Mutating a nanobody against a Methanobrevibacter DUF2283 protein

A methionine stood out at this site, a flexible, nonpolar side chain on a strand of a surface rich in aspartates and glutamates. It belonged to our target, a DUF2283 domain-containing protein from Methanobrevibacter, and the binder was a 117-residue nanobody. Every structure, and every verdict of stronger, weaker or unchanged binding, was computed rather than measured.

The target sequence was: MSSGKPLIKNYDYECDALMLKYDGNYDYDYSLELSNDVIVDFDINGIPCAFEFLNASKLFGFDKSSLMNIKKINVSINVTSKLIELSTLIVVLVHNKSVSNRLRNSLANNVNLPELNLAFV

The starting nanobody was: QVQLVESGGGLVQAGGSLRLSCAASGIIFRRDGVAWYRQDPGKQRALVARIQSRGFTRYDDSVKGRFTISRDNAKNTVHLQMNSLKPEDTAVYYCNAYRRSDFKFYWGQGTQVTVSS

Here is the predicted structure of the unmutated complex.
Amino acid sequence: MSSGKPLIKNYDYECDALMLKYDGNYDYDYSLELSNDVIVDFDINGIPCAFEFLNASKLFGFDKSSLMNIKKINVSINVTSKLIELSTLIVVLVHNKSVSNRLRNSLANNVNLPELNLAFV
Amino acid sequence: QVQLVESGGGLVQAGGSLRLSCAASGIIFRRDGVAWYRQDPGKQRALVARIQSRGFTRYDDSVKGRFTISRDNAKNTVHLQMNSLKPEDTAVYYCNAYRRSDFKFYWGQGTQVTVSS
């Protein structure tokens, strides 16, 4: 069985945006920009609940049409007293072959977020 | 039901200014992400500026220092102040909102901006 929290995904072709969220209920509190195009949403308890990737085709290095057919996404987020780290694996099909990219983003933890290590699948 | 209505577009000479406005119903800009996109003839829509729920802003490099996105939470409106306009800024500008409650993006009808040389 997968050990990660379940994700729902939505790639919006017109916006070129890949939006991921926890497949369950949560009370959104605020967003934190890890980089220009990578945003993490947190709930009222400081728990990550959504991940937003703008300019996704450029960010992941895939055509927009490939992002309409994502085979797999895994997200890991690690929050320590000093650092917020995000790792995103995406797998798409290009001409019947799996092609993947992994993005890593980090930001100094200048907010009082709970320490945690979570995975989403 | 979400509705986004843009206004403020028009014809202006290079070097001039315009202020675009987007009024919303069915979405609360304070809690949701809001952006301006533009569409050049024959091209796909591209992000111009974005403002997040806590006021963090992002701009396309081509407009940094010339355009300013802002939000009026009391009136539930978003604005794009466009200064030092160039002919290359000629496009249809669209208000776009991301509503977190249903995990979807919504578009306005667009407003034409034309910058003459």
């Amino acid at each position: 069985m997968s050990s990660g929290k379940p994700l729902i995904k939505n790639y919006d072709y017109e916006c070129d945006a890949l939006m991921l969220k926890y497949d369950g209920n949560y009370d959104y509190d605020y967003s934190l920009e890890l980089s220009n195009d990578v945003i993490v949403d947190f709930d009222i308890n400081g728990i990550p609940c959504a991940f937003e990737f703008l300019n996704a085709s450029k960010l992941f290095g895939f055509d927009k049409s490939s992002l309409m057919n994502i085979k797999k996404i895994n997200v890991s987020i690690n929050v320590t007293s000093k650092l917020i780290e995000l790792s995103t694996l995406i797998v798409v099909l290009v001409h019947n072959k799996s092609v993947s990219n992994r993005l890593r983003n980090s930001l100094a933890n200048n907010v009082n977020l709970p320490e945690l290590n979570l995975a989403f699948v | 039901q979400v509705q986004l209505v843009e206004s403020g577009g028009g014809l202006v000479q290079a070097g001039g200014s315009l202020r675009l406005s987007c009024a919303a119903s069915g979405i609360i800009f304070r809690r949701d992400g809001v952006a301006w996109y533009r569409q050049d003839p024959g091209k796909q829509r591209a992000l111009v500026a974005r403002i997040q729920s806590r006021g963090f802003t992002r701009y396309d490099d081509s407009v940094k220092g010339r355009f300013t996105i802002s939000r009026d939470n009391a009136k539930n409106t978003v604005h794009l102040q466009m200064n030092s306009l160039k002919p290359e800024d000629t496009a249809v500008y669209y208000c776009n909102a991301y509503r977190r409650s249903d995990f979807k993006f919504y578009w306005g009808q667009g407003t034409q901006v034309t910058v003459s040389s």

Numbering ran sequentially along each chain, not by antibody convention. In the starting model, the binder's CDR3 loop gathered Tyr98, Phe103 and Phe105 around that methionine, Met19, while its Arg100 paired with the target's Asp41 and Glu52. CDR2 lay by the target's Glu33, Asn36 and Asp37, and framework residues met its helical Glu14 and Cys15. Each candidate was made from the best design so far, the parent sequence, and compared with it.

When introduced into the starting binder, F56Y and N96E were predicted to impair binding severely. The binder's Phe56 had rested against target Glu33, and its Asn96 had grazed target Cys15. The mutant could not be placed reliably, so contacts offered no explanation, although an added negative charge may have been unwelcome on this acidic surface.

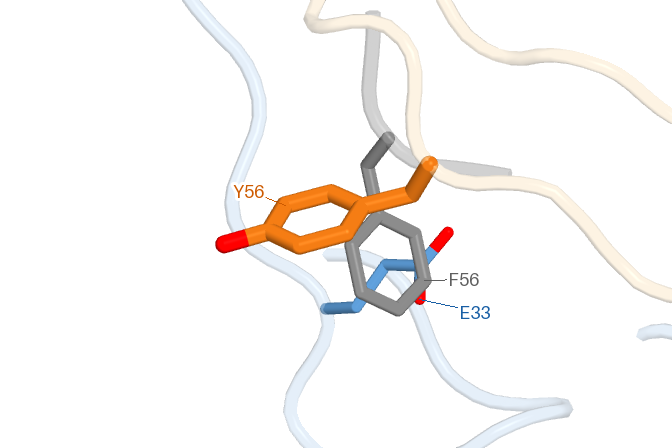
F56Y beside target Glu33, with the old side chain gray, the new one orange and the target blue. Throughout, dashed lines are the polar contacts of just the one model drawn; only those that persist from model to model count as bonds in the text.

Next we modeled F103W, and it appeared to weaken binding. Like phenylalanine, tryptophan lay across the target's strands at Ile8 to Asn10 and Met19 to Lys21, but its backbone made no hydrogen bond to Asn10. The larger ring may have nudged the loop out of position.

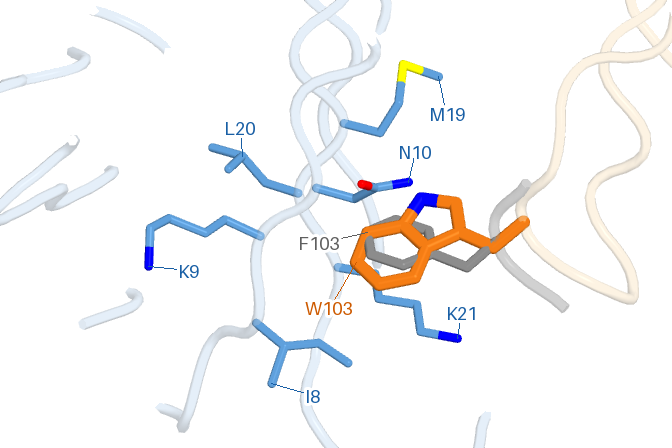
F103W against target Ile8 to Asn10 and Met19 to Lys21.

The candidate carrying F56Y and Y98H fell far short of the parent sequence in predicted binding. Its Tyr56 still leaned on target Glu33, and its His98 kept target Met19 while adding a hydrogen bond to Glu52. However, the binder's Phe103 drew away from target Lys9 and Asn10, a loss that perhaps outweighed the new bond.

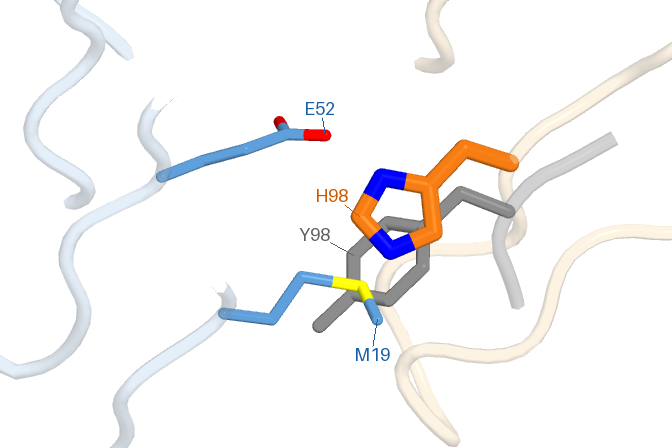
Y98H with target Met19 and Glu52.

The R50F and F103L mutant was expected to bind far less avidly than the parent sequence. In CDR2, Phe50 still met target Leu54 but could not supply arginine's hydrogen bond to the Asn36 backbone. The binder's smaller Leu103 kept its backbone bond but no longer reached target Leu20. Either loss could have mattered.

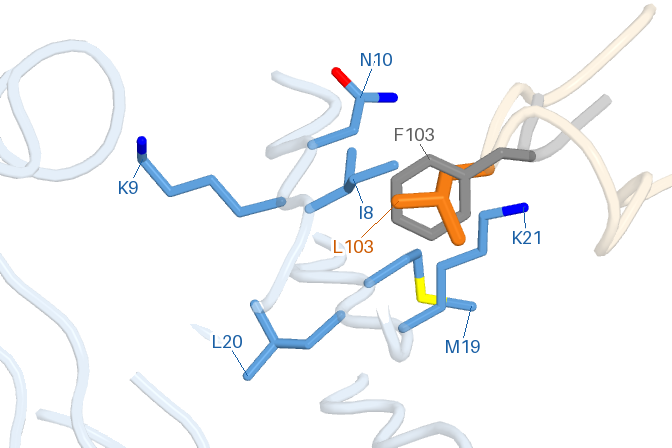
F103L against target Ile8 to Asn10 and Met19 to Lys21.

Against the target, R54I with R100N made for a much worse binder in the prediction. The binder's Arg100 had lain against target Tyr28, hydrogen-bonded to Ser31 and formed salt bridges with Asp41 and Glu52. Short, neutral asparagine only skimmed that patch. I would suspect the missing charge, though the binder's Ile54 also gave up contact with target Tyr30.

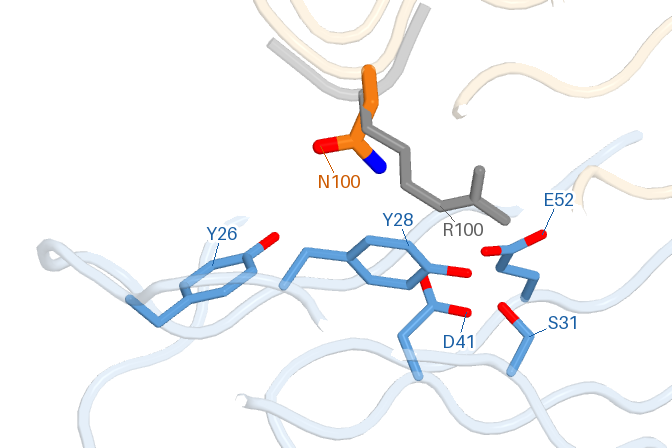
R100N among target Tyr26, Tyr28, Ser31, Asp41 and Glu52.

Carrying F56S, the modeled complex appeared more stable than that of the parent sequence. In CDR2, a nonpolar ring pressed against target Glu33 gave way to a small hydroxyl that hydrogen-bonded to it, plausibly a better partner for a carboxylate. Target Tyr28 meanwhile traded a hydrogen bond from binder Ser53 for contact with binder Arg31. This candidate became the parent sequence.

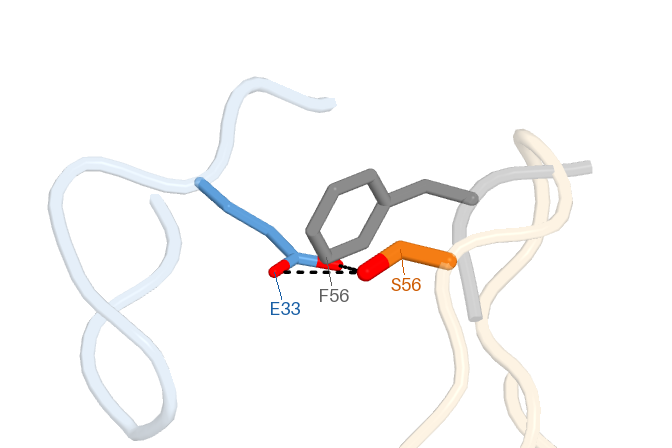
F56S beside target Glu33.

Introduced together, R58V and R99K improved predicted binding. In CDR2, Val58 stayed against target Asn36 but surrendered the salt bridge to Asp37, while binder position 99 had no lasting contact before or after. The contacts did not explain the gain, and neither mutation was tested alone. Both were carried forward.

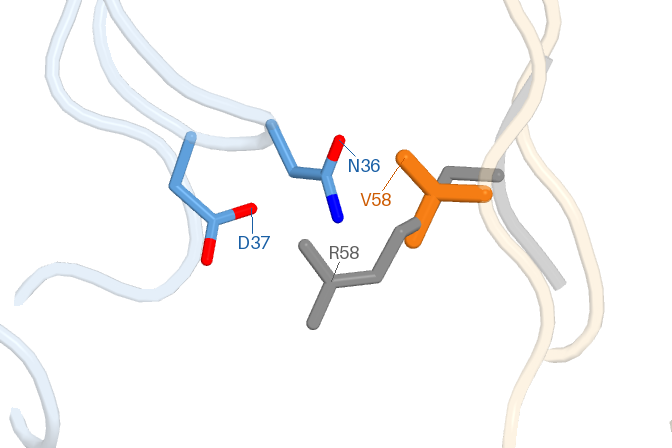
R58V with target Asn36 and Asp37.

What was modeled next was F105I, and it appeared to impair binding. In CDR3, isoleucine kept the target's Asp12, Cys15 and Met19 but missed Ala17. The binder also lost Arg100's salt bridge to target Glu52 and framework hydrogen bonds to target Tyr13 and Glu14. A branched side chain probably filled this space less well than a flat ring.

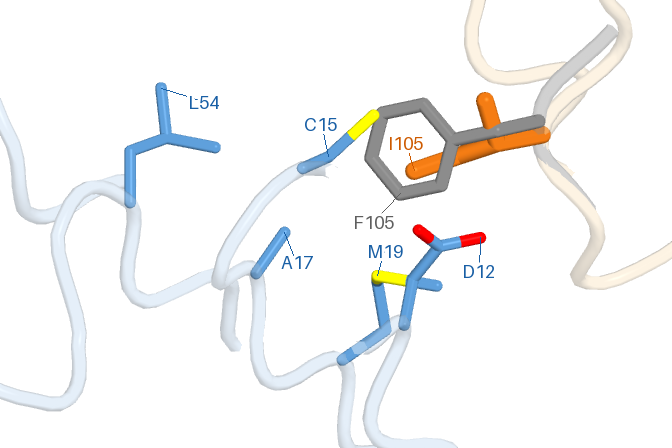
F105I among target Asp12, Cys15, Ala17, Met19 and Leu54.

With S56A and Y98N, the binder was computed to underperform the parent sequence by a wide margin. Its Ala56 lacked the hydroxyl for target Glu33, although neighboring backbone groups bonded there instead. Its Asn98 left target Met19 for a hydrogen bond to Glu52, and its Phe103 lost the backbone bond to target Asn10. The new polar contacts apparently could not compensate.

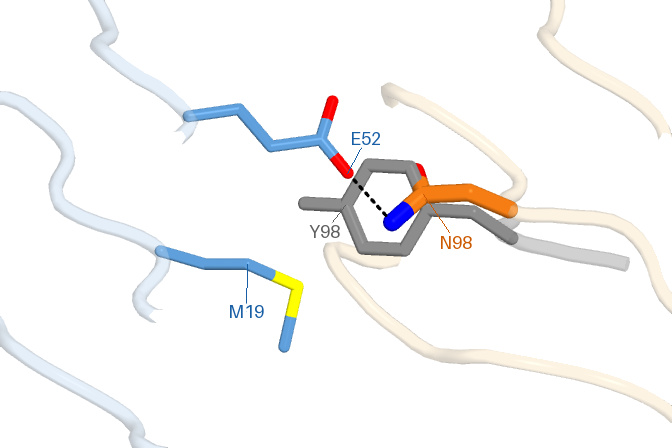
Y98N with target Met19 and Glu52.

The N96Y and R100Y mutant was predicted to bind much less tightly than the parent sequence. No trustworthy arrangement of the complex emerged. Tyrosine could not have reproduced the binder's Arg100 salt bridges to target Asp41 and Glu52, but extra bulk at binder position 96, near target Cys15, may also have hurt.

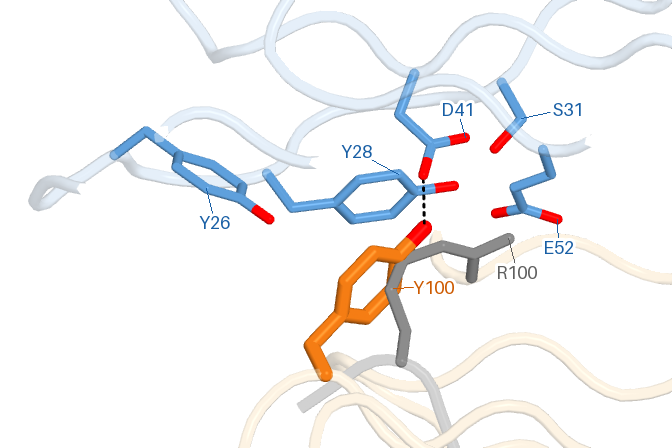
R100Y with target Tyr26, Tyr28, Ser31, Asp41 and Glu52.

S56T with F105Y made for a worse binder in the calculation. The binder's Thr56 touched target Glu33 without a hydrogen bond. Its Tyr105 kept the ring's contacts and bonded to target Glu52, which lost its salt bridge with binder Arg100. The added hydroxyl may have competed for that carboxylate, though the mutations were not separated.

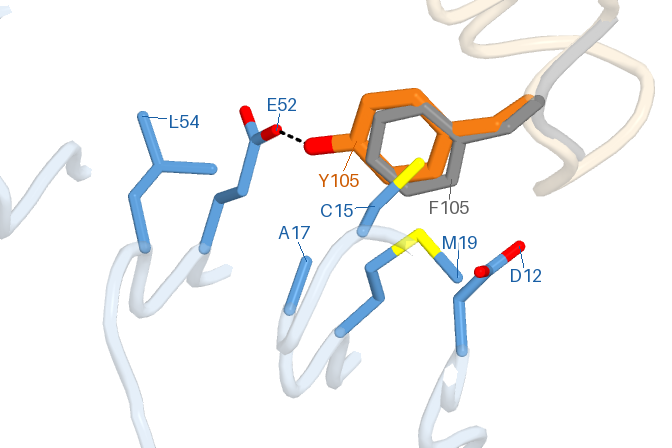
F105Y among target Asp12, Cys15, Ala17, Met19 and Glu52.

Carrying R54S, the predicted complex appeared about as stable as that of the parent sequence. The binder's Arg54 had by now only brushed target Tyr30 and Ser31, and serine hydrogen-bonded to Glu33 instead. Binder Gln44 lost its bond to target Tyr13, possibly offsetting that gain. The parent sequence stayed unchanged.

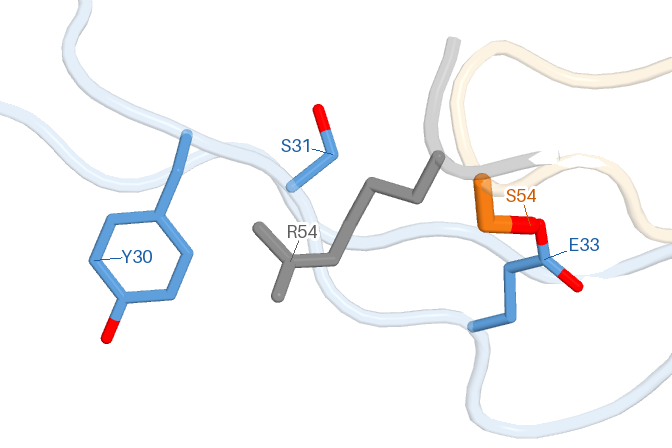
R54S near target Tyr30, Ser31 and Glu33.

When placed in this binder, R100L and F103D sharply impaired predicted binding. The complex could not be modeled with confidence, leaving only chemistry to reason from. Leucine removed a positive charge facing target Asp41 and Glu52, and aspartate put a negative one where a ring had covered target Ile8 and Met19.

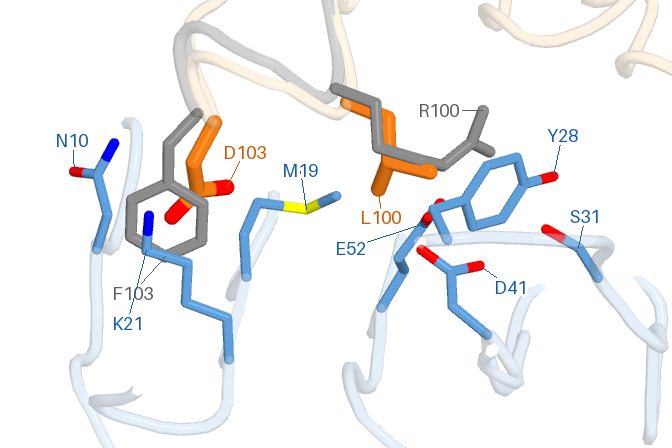
F103D and R100L laid onto the earlier design's pose, near target Asn10, Met19, Asp41 and Glu52.

We then modeled R54T with S56T, which appeared to leave binding essentially unaffected. The binder's Thr54 settled along target Ser31 to Glu33, and its Thr56 and Gln52 hydrogen-bonded to Glu33, but its Arg50 and Val58 let go of target Asn36. CDR2 seemed to have exchanged contacts of similar worth, and the pair was not kept.

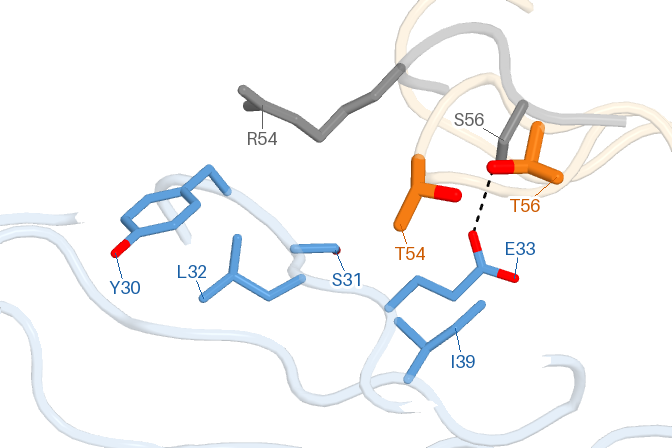
R54T and S56T with target Tyr30 to Glu33 and Ile39.

The candidate bearing R50L and S56R greatly underperformed the parent sequence in computed binding. The binder's Arg50 had bonded to the target's Asn36 backbone, paired with Asp37 and rested on Leu54, whereas leucine scarcely reached Leu54. The binder's Arg56 hydrogen-bonded to target Asn36 in place of Glu33. An arginine elsewhere in CDR2 was apparently no substitute.

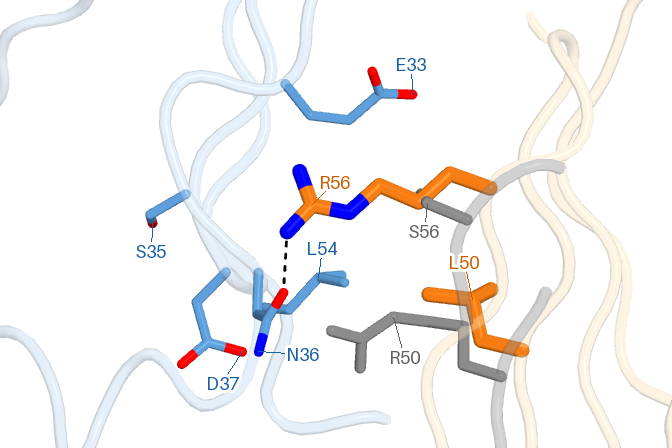
R50L and S56R with target Glu33, Ser35, Asn36, Asp37 and Leu54.

The D32E and R54S mutant was expected to bind more avidly than the parent sequence. Its Ser54 again hydrogen-bonded to target Glu33, while its Trp107 lost a bond to target Glu14. Because R54S alone had been about neutral, D32E presumably contributed, by itself or in combination. This CDR1 position made no persistent target contact in either form, so the reason remained unclear. Both mutations entered the parent sequence.

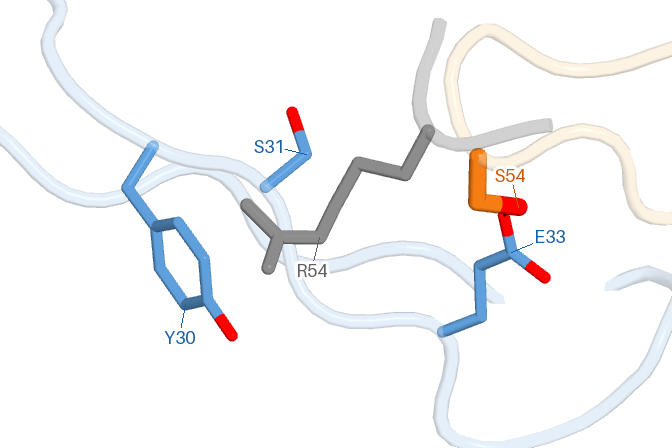
R54S beside target Tyr30, Ser31 and Glu33.

Against the target, F103Q with F105K made for a far poorer predicted binder. The nanobody sat differently, with its Gln103 just grazing target Lys21 and its Lys105 finding no stable partner. Polar side chains probably could not replace the rings around target Met19.

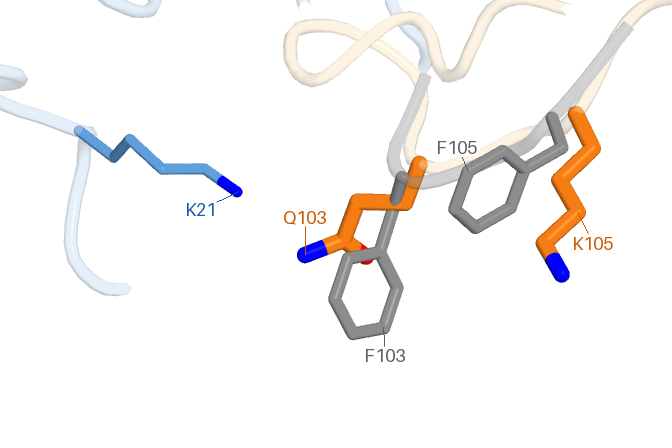
F103Q and F105K near target Lys21, with the old binder laid onto the new pose.

Carrying R100M and F103E, the computed complex appeared far less stable than that of the parent sequence. Its geometry was too uncertain to read. Methionine offered length without the charge suited to target Asp41 and Glu52, and glutamate was presumably a poor match for the nonpolar patch at target Met19.

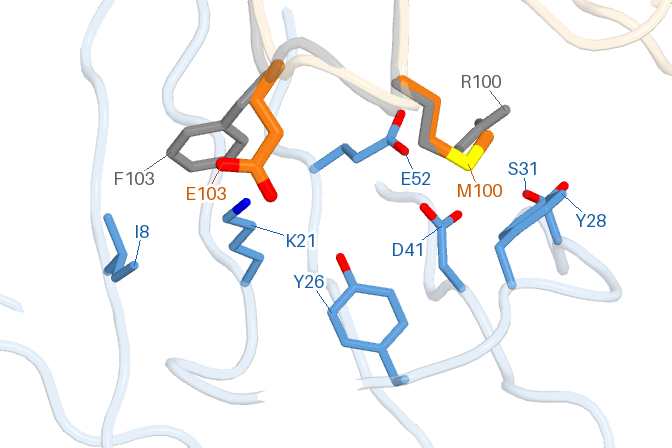
F103E and R100M laid onto the earlier design's pose, near target Ile8, Lys21, Asp41 and Glu52.

The best design overall therefore carried D32E, R54S, F56S, R58V and R99K. It was predicted to bind far better than the starting nanobody, with a confidently modeled interface.

Its sequence was: QVQLVESGGGLVQAGGSLRLSCAASGIIFRREGVAWYRQDPGKQRALVARIQSSGSTVYDDSVKGRFTISRDNAKNTVHLQMNSLKPEDTAVYYCNAYKRSDFKFYWGQGTQVTVSS

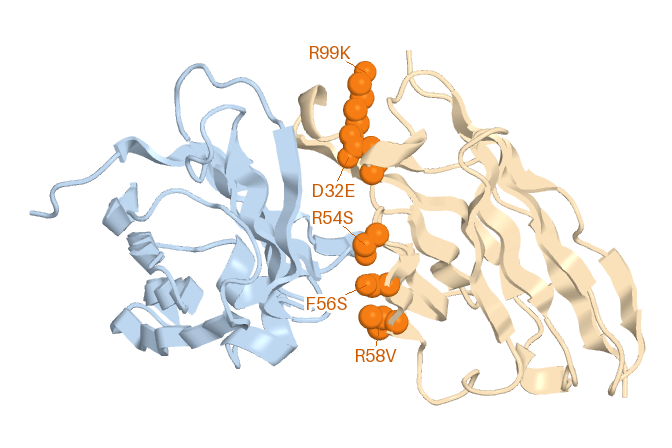
The whole final complex, with the target pale blue, the binder pale orange and side chains that differ from the start as orange spheres.

So what did this target want from a binder? The predictions favored aromatic CDR3 residues around its Met19: tyrosine at 98 and phenylalanine at 103 and 105, where F103W and F105I each did worse alone. They favored binder Arg100 facing target Asp41 and Glu52, and binder Arg50 by target Asn36 and Asp37, although these arginines, like Tyr98, were only changed alongside other residues. Near target Glu33 they favored a small hydroxyl, most clearly serine at binder position 56, while position 54 was more tolerant. Binder Val58, Lys99 and Glu32 came with gains that contacts did not explain. The changes to avoid, on these predictions, were removing the charge at binder positions 50 or 100, resizing the CDR3 rings or making them polar, and adding a hydrogen bond to target Glu52 at the expense of existing contacts.